Target, a DUF2283 domain-containing protein from Methanococcoides: MSGRKGNRESGEHDYDSLNDTFYTYINGRKYNSSLILGDIILDLNEDNELVGFEILDASKRFGISKHELLTPIELVYDISISNGKLIVSLKLTVMKRNHPLARSISVTGANDMNLSPSSSTFALA

Starting binder, a minibinder of 86 residues: MSEEIKKEKEKIKELALEFIKREAKIDEDPEILVFLVNNGKTWLLRIALKKKDKEKMKLFYQDLKEVFEKEGLNVIVRIRRDFNEN

In silico complex, binder last:
């Protein structure tokens, strides 16, 4: 699995602590449409490639304090398809008192937009 | 989607557009997206603006939320950068 650790994308984040919504996006990608999977929203370009995620109730869903969500460092996503079902997994890493803290969530739904499997890691500045 | 929900969605878009132009005094045409989330109990309003106007609009975040509250609408307001620019 050499070489996979060098494939990181550049991303940014916007955490709204008042609404507890966490938004990430990949620099340079053009929005076209959204897929809503409960409290997780996938933003996609016209090729159905990921543009970003919006996560509602983020502190509750990740089990990470609002304070810690102000200092995210990494998001790893995995989009997979099994028997026509879409499975989206997110691992968010934040910094807690000089230690990385990682938490994962996942959601399933219908693959109504015919997404292809994909995964990547993006650094959050 | 019911006719009442369609009317409510249109109302949210119109209130947001009027607020952006008249109260926030932002001249660009924003991208406005409205989704029904949380099992039909909450609206998510996204306003996409160029970087400088995004920062300007964020100063009016609470005022816009109050507009929706006075109308009895449960709306999460998200203001973000327009990434469809070349």
């Amino acid at each position: 699995m050499s070489g996979r650790k060098g494939n990181r994308e550049s991303g940014e984040h916007d955490y709204d602590s008042l609404n507890d919504t966490f938004y990430t996006y990949i620099n340079g990608r053009k929005y076209n449409s959204s897929l809503i999977l409960g409290d997780i929203i996938l933003d996609l370009n016209e090729d159905n490639e990921l543009v970003g995620f919006e996560i509602l109730d983020a502190s509750k869903r990740f089990g990470i304090s609002k304070h810690e969500l102000l200092t995210p460092i990494e998001l790893v996503y995995d989009i997979s398809i099994s028997n026509g079902k879409l499975i989206v997994s997110l691992k968010l890493t934040v910094m807690k008192r000089n230690h990385p803290l990682a938490r994962s969530i996942s959601v399933t739904g219908a693959n109504d937009m015919n997404l292809s499997p994909s995964s990547s890691t993006f650094a959050l500045a | 989607m019911s006719e009442e929900i369609k009317k409510e969605k249109e109302k949210i878009k119109e209130l947001a557009l009027e607020f952006i132009k008249r109260e926030a005094k932002i001249d660009e045409d924003p991208e406005i997206l409205v989704f029904l989330v949380n099992n039909g109990k909450t609206w998510l309003l996204r306003i996409a603006l160029k970087k400088k106007d995004k920062e300007k609009m964020k100063l009016f975040y609470q005022d816009l939320k109050e507009v929706f509250e006075k109308e009895g609408l449960n709306v999460i307001v998200r203001i973000r950068r327009d990434f469809n620019e070349n």

The site on the target combines acids (Asp14, Asp16, Asp43, Glu54), tyrosines (Tyr23, Tyr25, Tyr31) and a nonpolar patch that includes Ile36 and Leu56. In the starting model, the binder's strand 1 lays Leu33, Phe35 and Val37 along Tyr31, Ser34, Ile36 and Leu56. Arginines on its strands 2 and 3 reach the acids, helix 2 meets Asn19, and the tail sits by Tyr25 and Lys30.

All structures and binding outcomes here are calculated by a structure prediction model, not measured, and whether any design really binds is unknown. Each round changes the working design, which is replaced only when the changed version is predicted to bind better.

### Round 1: strand 2 and helix 2

The binder's Leu44, on strand 2, grazes the target's Ile41 and Glu54. Its Gln62, on helix 2, grazes the target's Leu18. What does p.Leu44Ile + p.Gln62Ile do?

Prediction: The double mutant is predicted to bind about as well as the working design, which stays as it is. Ile44 now rests against the target's Leu56, while Ile62 still only grazes Leu18. Probably little changes because leucine and isoleucine are alike in size and polarity, and position 62 has little contact to alter.

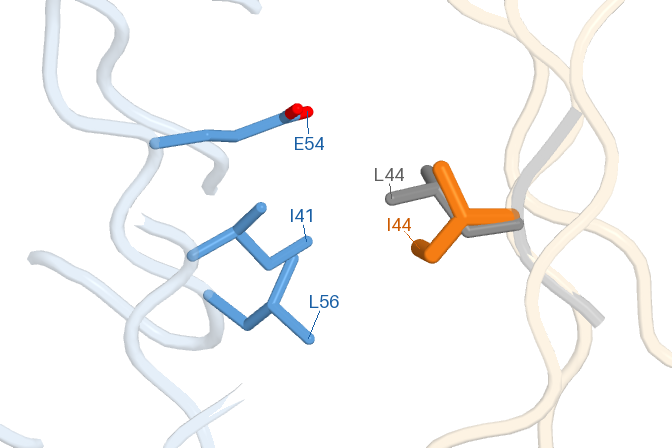
Close-up of p.Leu44Ile with the target's Ile41, Glu54 and Leu56; the old side chain is gray, the new one orange and the target's residues blue. In every panel, a dashed line is a polar contact in that particular model; a bond that most other predictions lack is treated as absent in the text.

### Round 2: strand 3

Arg80, on the binder's strand 3, hydrogen-bonds to the target's Tyr23, lies against it, and forms a salt bridge with Asp43. What follows from p.Arg80Met?

Prediction: This single mutation is predicted to bind better, and it joins the working design. Met80 keeps the contact with Tyr23 but gives up the hydrogen bond and the salt bridge. Elsewhere, the binder's Lys54 pairs with the target's Asp14, and Arg78 hydrogen-bonds to that residue's backbone while losing its salt bridge with Asp16. These mixed gains and losses don't clearly explain the improvement.

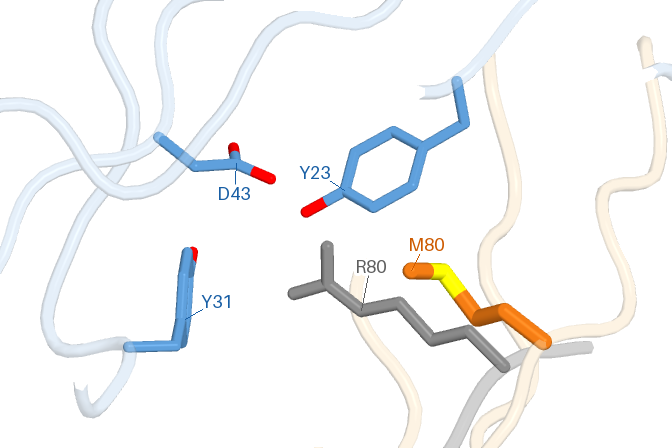
Close-up of p.Arg80Met with the target's Tyr23, Tyr31 and Asp43.

### Round 3: strand 3 and the tail

Met80 lies against the target's Tyr23, and Phe83, in the binder's C-terminal loop, against Tyr23 and Tyr31. How does p.Met80Gln + p.Phe83Leu fare?

Prediction: No real difference is predicted, so the working design stands. Gln80 has no steady contact with the target, whereas Leu83 touches Tyr23, Tyr25 and Tyr31. Leucine is nonpolar like phenylalanine, which may be why it can still sit among the tyrosines.

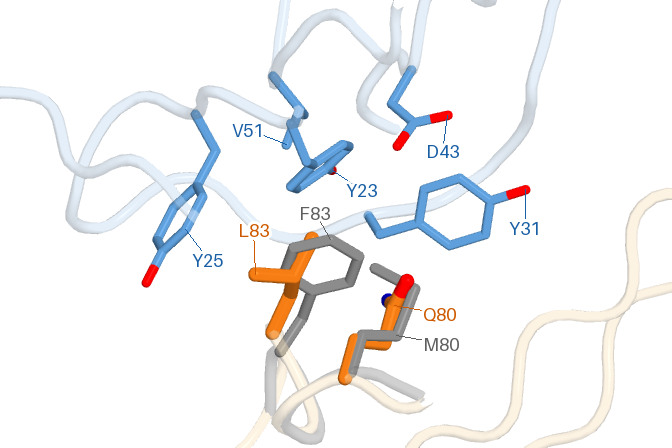
Close-up of p.Met80Gln + p.Phe83Leu with the target's Tyr23, Tyr25, Tyr31, Asp43 and Val51.

### Round 4: helix 1 and strand 3

Arg22, on the binder's helix 1, has no steady contact with the target. Arg78, on strand 3, forms salt bridges with the target's Asp14 and Glu54, and hydrogen-bonds to the backbone of Asp14. What becomes of p.Arg22Asn + p.Arg78Val?

Prediction: The pair is predicted to bind far worse and is dropped. Val78 rests against the target's Thr21, and Asn22 touches nothing steadily. The binder's Lys58 picks up a salt bridge with Asp14, evidently not enough to compensate. A likely reason is that uncharged valine cannot pair with the acids, though the round doesn't separate the two mutations.

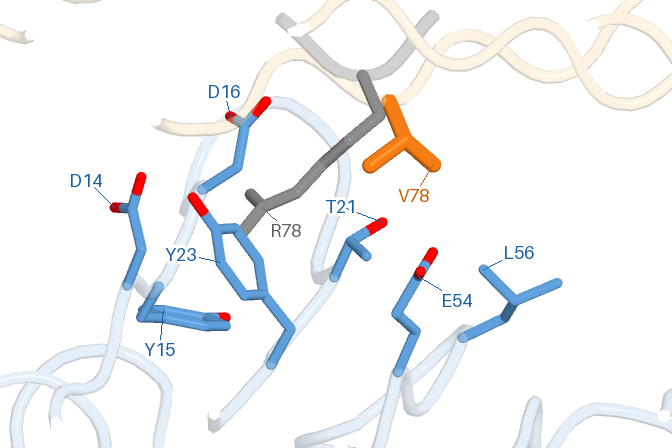
Close-up of p.Arg78Val with the target's Asp14, Tyr15, Asp16, Thr21, Tyr23, Glu54 and Leu56.

### Round 5: strand 1 and helix 2

Val37, on the binder's strand 1, rests against the target's Leu56, and Lys65, on helix 2, just reaches Asn19. What does p.Val37Tyr + p.Lys65Asn do?

Prediction: Binding is predicted to be far worse, and the working design is kept. Tyr37 only brushes the target's Ile36 and Gly38, its contact with Leu56 gone, and Asn65 has no steady contact. Tyrosine is much larger than valine and may not fit this spot, but the share owed to position 65 is unknown.

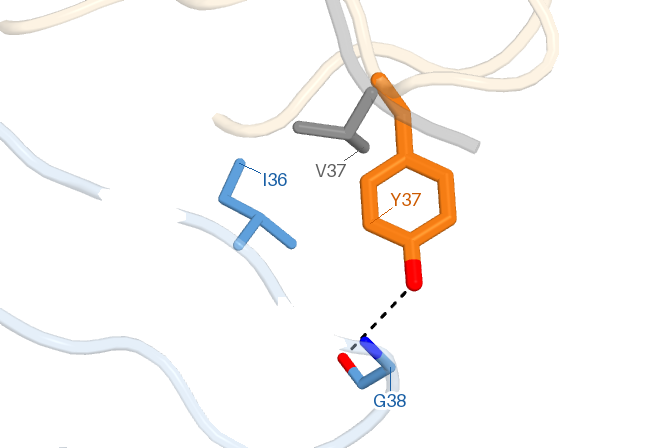
Close-up of p.Val37Tyr with the target's Ile36 and Gly38, the old binder laid onto the new pose.

### Round 6: strand 1 and strand 3

Phe35, on the binder's strand 1, lies against the target's Ser34 and Ile36. Arg78 still pairs with Asp14 and Glu54. What is the effect of p.Phe35Thr + p.Arg78Asp?

Prediction: It is predicted to bind worse, so neither mutation is carried forward. Thr35 keeps Ile36 but loses Ser34, and Asp78 puts a negative charge close to the target's Glu54. The binder's Leu33 also loses Tyr31, while Arg46 gains contact with Ile41. Repulsion between like charges is a plausible cause, with the smaller Thr35 a possible contributor.

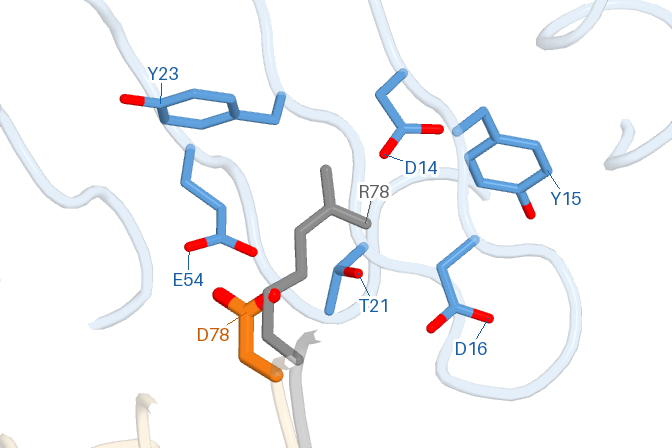
Close-up of p.Arg78Asp with the target's Asp14, Tyr15, Asp16, Thr21, Tyr23 and Glu54.

### Round 7: a loop and strand 3

Asn38, in a binder loop, skims the target's Gly38 and Asp39. Ile79, on strand 3, skims Asp14. Does p.Asn38Tyr + p.Ile79Met change the outcome?

Prediction: It is predicted to bind about equally well, and the working design is unchanged. Tyr38 lies against the target's Asp39 and Leu56, with a backbone-to-backbone hydrogen bond to Gly38, while Met79 still skims Asp14. The binder's Lys54 loses its salt bridge with Asp14, which might offset the new contacts.

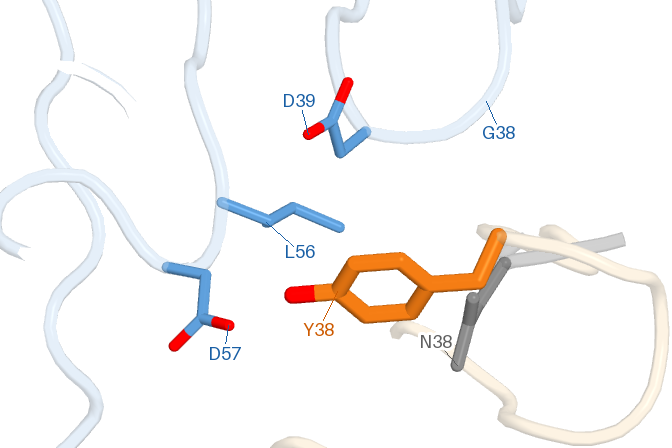
Close-up of p.Asn38Tyr with the target's Gly38, Asp39, Leu56 and Asp57.

### Round 8: strand 1

Phe35 lies against the target's Ser34 and Ile36. What happens when p.Phe35Tyr is made alone?

Prediction: The mutant is predicted to bind worse and is set aside. Tyr35 keeps both neighbors and adds hydrogen bonds to the target's Tyr31 and Ser34, so the contacts alone would not suggest a loss. Perhaps the added polar hydroxyl is costly beside nonpolar Ile36.

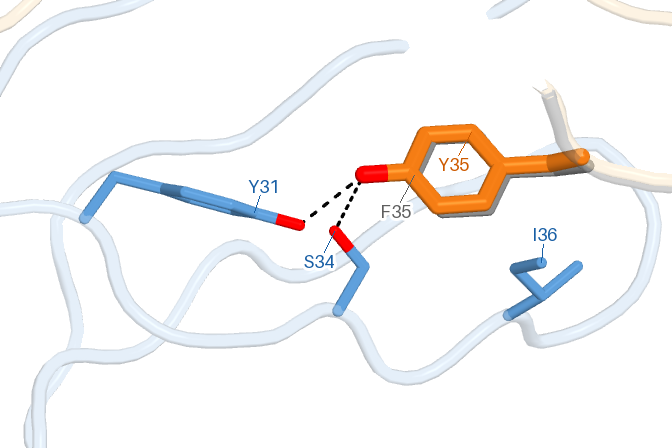
Close-up of p.Phe35Tyr with the target's Tyr31, Ser34 and Ile36.

### Round 9: strand 3 and the tail

Ile76, on the binder's strand 3, rests against the target's Asn19, and Phe83 against Tyr23 and Tyr31. How does p.Ile76Leu + p.Phe83Thr compare?

Prediction: Worse binding is predicted, and the working design remains. Leu76 still meets Asn19, while Thr83 now touches only Tyr25. The smaller, more polar threonine makes less of the tyrosines, but the contacts don't settle which mutation is responsible.

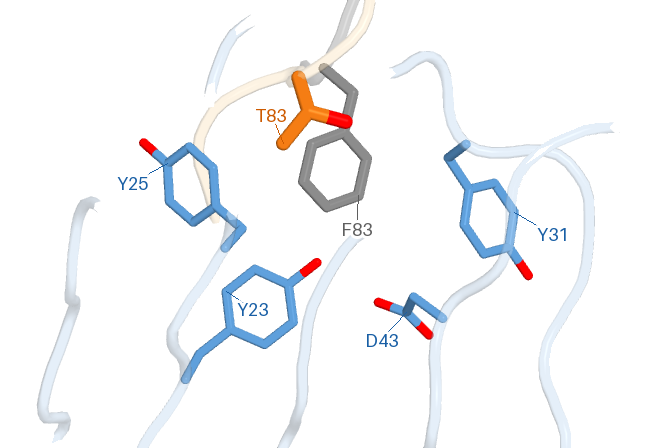
Close-up of p.Phe83Thr with the target's Tyr23, Tyr25, Tyr31 and Asp43.

### Round 10: strand 3

Met80 lies against the target's Tyr23. What if p.Met80Thr is made on its own?

Prediction: The mutant is predicted to bind about the same, so methionine stays. Thr80 has no steady contact, and the binder's Arg78 loses its hydrogen bond to the backbone of Asp14. The shorter side chain probably cannot hold on to Tyr23, yet that contact seems to matter little to the prediction.

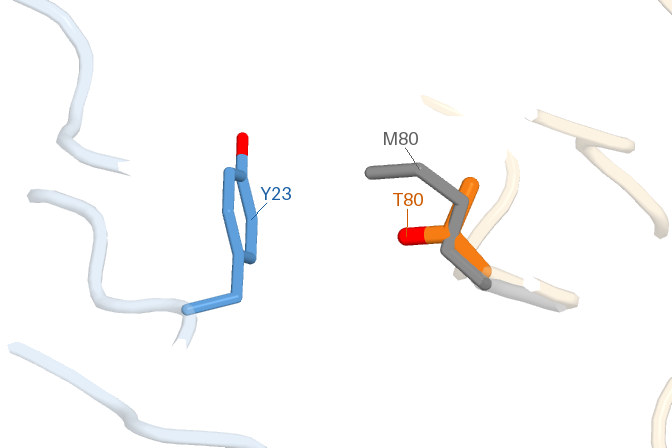
Close-up of p.Met80Thr with the target's Tyr23.

### Round 11: strand 1 and helix 2

Phe35 lies against the target's Ser34 and Ile36, and Lys54, on the binder's helix 2, forms a salt bridge with Asp14. What does p.Phe35Leu + p.Lys54Arg bring?

Prediction: The double mutant is predicted to bind better, and both mutations enter the working design. Locally the contacts shrink: Leu35 keeps only Ser34, and Arg54 has no steady partner. Elsewhere, the binder's Arg78 pairs with the target's Asp16, and Asn84 hydrogen-bonds to the backbone of Lys30. Those gains may help, but credit cannot be divided between the two mutations.

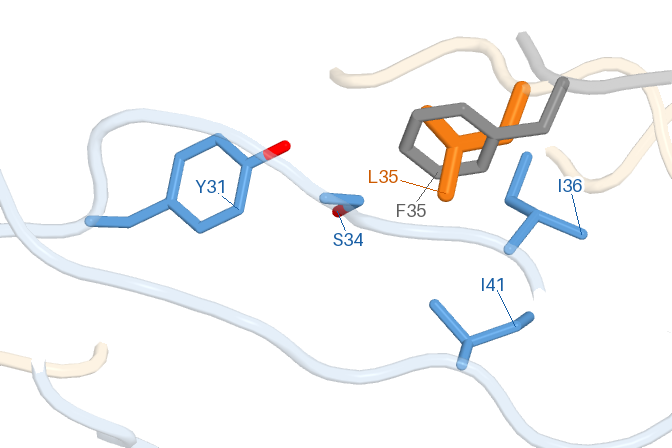
Close-up of p.Phe35Leu with the target's Tyr31, Ser34, Ile36 and Ile41.

### Round 12: helix 2 and the tail

Tyr61, on the binder's helix 2, lies against the target's Leu18 and hydrogen-bonds to Asn19. Phe83 sits among Tyr23, Tyr25 and Tyr31. What does p.Tyr61Lys + p.Phe83Asp do?

Prediction: It is predicted to bind better, and both mutations are carried forward. Lys61 forms a salt bridge with the target's Asp16, and Asp83 hydrogen-bonds to the backbone of Tyr31. Leu35 moves from Ser34 to Ile36, and Asn38 gains a backbone-to-backbone hydrogen bond with Gly38 and contact with Leu56. Arg78 loses Asp16, and Val77's backbone loses its hydrogen bond to Asn19. Opposite charges at Lys61 and Asp16 probably help, though the mutations are not tested apart.

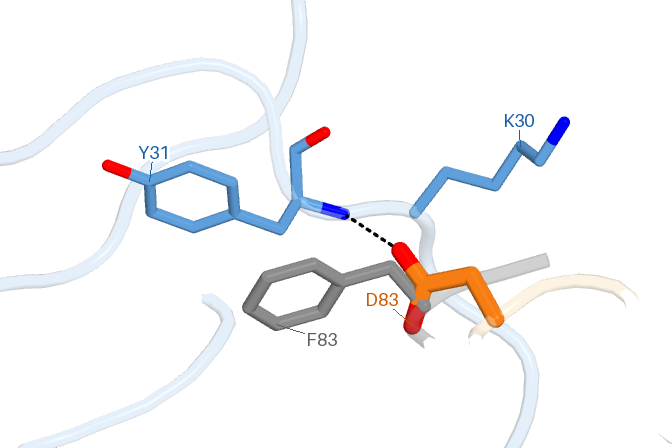
Close-up of p.Phe83Asp with the target's Lys30 and Tyr31, the old binder laid onto the new pose.

### Round 13: two places on strand 3

In the new working design, Ile76 rests against the target's Asn19 and Thr21, and Met80 against Tyr23. What does p.Ile76Met + p.Met80Asn do?

Prediction: Far worse binding is predicted, and the pair is rejected. Met76 meets Asn19 and Leu56 but loses Thr21, and Asn80 has no steady contact. On strand 1, Leu35 loses Ile36 and Val37 loses Ile41; Asn38 loses its hydrogen bond with Gly38. Methionine's longer, more flexible chain may disturb the fit, but Asn80 cannot be excluded as a cause.

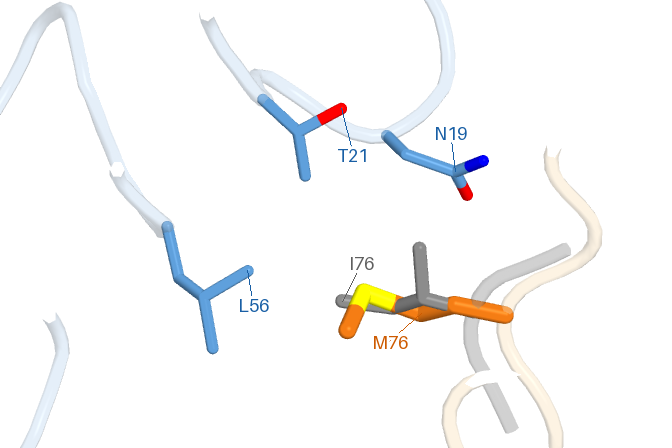
Close-up of p.Ile76Met with the target's Asn19, Thr21 and Leu56.

### Round 14: strand 1 and strand 3

Val34, on the binder's strand 1, has no steady contact. Arg78 forms salt bridges with the target's Asp14 and Glu54, hydrogen-bonds to Thr21 and its backbone, and lies against Tyr23. What follows from p.Val34Ala + p.Arg78Thr?

Prediction: This version is predicted to bind worse, leaving the working design in place. Thr78 still touches Tyr23 and Glu54, with a hydrogen bond to Glu54, but has no charge to pair with the acids, the likeliest reason for the loss. Lys58 gains a salt bridge with Asp14, while Leu35 and Asn38 lose their contacts with Ile36, Gly38 and Leu56. Ala34, like Val34, touches nothing steadily.

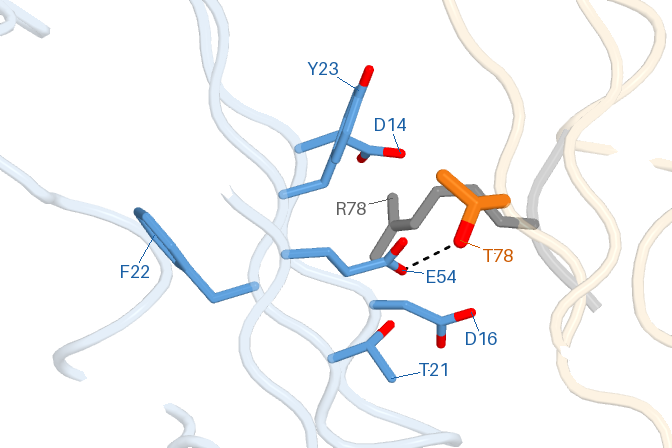
Close-up of p.Arg78Thr with the target's Asp14, Asp16, Thr21, Phe22, Tyr23 and Glu54.

### Round 15: strand 1 and strand 3

Val37 rests against the target's Ile36, Ile41 and Leu56, and Val77, on the binder's strand 3, skims Asp16 and Asn19. How does p.Val37Ile + p.Val77His fare?

Prediction: The two versions are predicted to bind about equally, and the working design is retained. Ile37 keeps only Leu56, and His77 has no steady contact. Leu33 and Asn38 lose contacts, while Arg46 and Met80 gain Tyr31, and Met80 also gains Asp43. Isoleucine's similarity to valine may explain why it is tolerated.

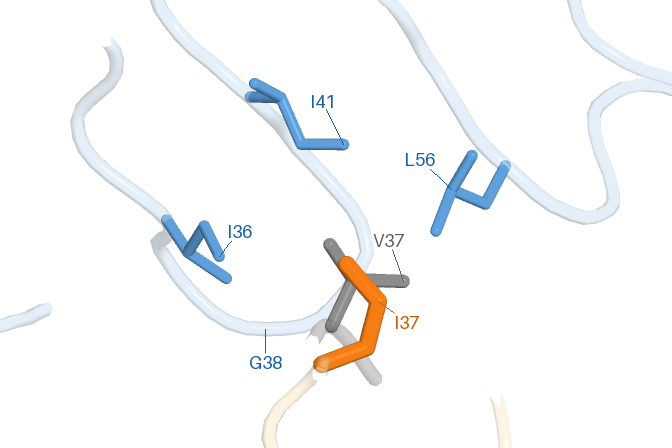
Close-up of p.Val37Ile with the target's Ile36, Gly38, Ile41 and Leu56.

### Round 16: strand 1 and strand 3

Val37 again touches the target's Ile36, Ile41 and Leu56, and Ile76 touches Asn19 and Thr21. What about p.Val37Leu + p.Ile76Met?

Prediction: The double mutant is predicted to bind far worse and goes no further. Leu37 retains only Leu56, and Met76 only Asn19. Leu35 and Asn38 also lose their contacts, despite a new salt bridge from the binder's Arg81 to Glu12 and a hydrogen bond from Val77's backbone to Asn19. Side chains of a different shape may fit this nonpolar patch poorly, but the two effects are not separated.

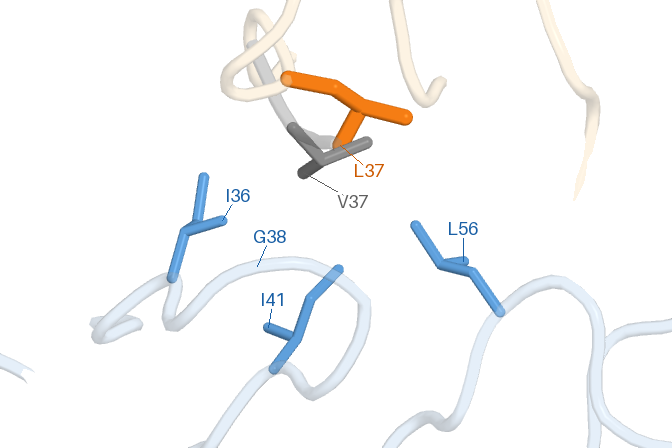
Close-up of p.Val37Leu with the target's Ile36, Gly38, Ile41 and Leu56.

### Round 17: strand 2 and strand 3

Arg46, on the binder's strand 2, forms salt bridges with the target's Asp43 and Glu54, and Arg78 with Asp14 and Glu54. What does p.Arg46Glu + p.Arg78His do?

Prediction: It is predicted to bind worse, and the working design is kept. The binder shifts on the target. Glu46 rests against Tyr31 with its negative charge close to Asp43 and Glu54, and His78 keeps Tyr23 and a hydrogen bond to Glu54 but no salt bridge. Replacing attraction with repulsion at position 46 is a likely cause, with the change at 78 probably adding to it.

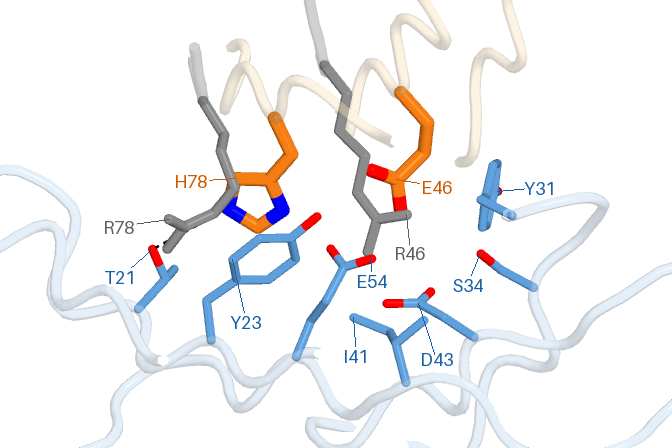
Close-up of p.Arg46Glu + p.Arg78His with the target's Thr21, Tyr23, Tyr31, Ser34, Ile41, Asp43 and Glu54.

### The final design

The best design is the working design as it stands after round 12: the start plus p.Phe35Leu + p.Lys54Arg + p.Tyr61Lys + p.Arg80Met + p.Phe83Asp. It is predicted to bind far better than the start, through a confidently modelled interface.

Final binder: MSEEIKKEKEKIKELALEFIKREAKIDEDPEILVLLVNNGKTWLLRIALKKKDREKMKLFKQDLKEVFEKEGLNVIVRIMRDDNEN

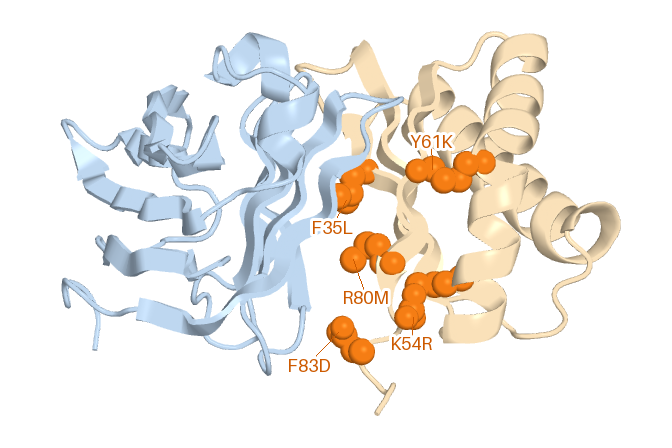
The whole final complex, with the target pale blue, the binder pale orange and the side chains that differ from the start as orange spheres.

### What this target wants from a binder

The predictions favor positive charge facing the target's acids. Arg78 is the clearest case: valine, aspartate, threonine and histidine all lose there, though each came with a second mutation. Arg46, beside Asp43 and Glu54, looks similar on a single paired test, and Lys61 suits Asp16 in a winning pair. Acidic side chains at 46 and 78 are best avoided.

Strand 1 favors compact nonpolar side chains. At position 35, leucine appears in a winning pair, tyrosine loses alone, and threonine loses in company. At 37, valine is the safe choice and isoleucine is tolerated, while tyrosine and leucine appear only in heavily losing pairs. Ile76 also seems worth keeping, since every round that replaces it loses, though never by that change alone.

Position 80 is more forgiving: methionine beats arginine, yet threonine does as well as methionine, so contact with Tyr23 seems optional. At position 83, aspartate can reach the backbone of Tyr31, but its benefit is not separated from that of Lys61. A new contact is no guarantee, either: Tyr35 adds hydrogen bonds and is still predicted to bind worse.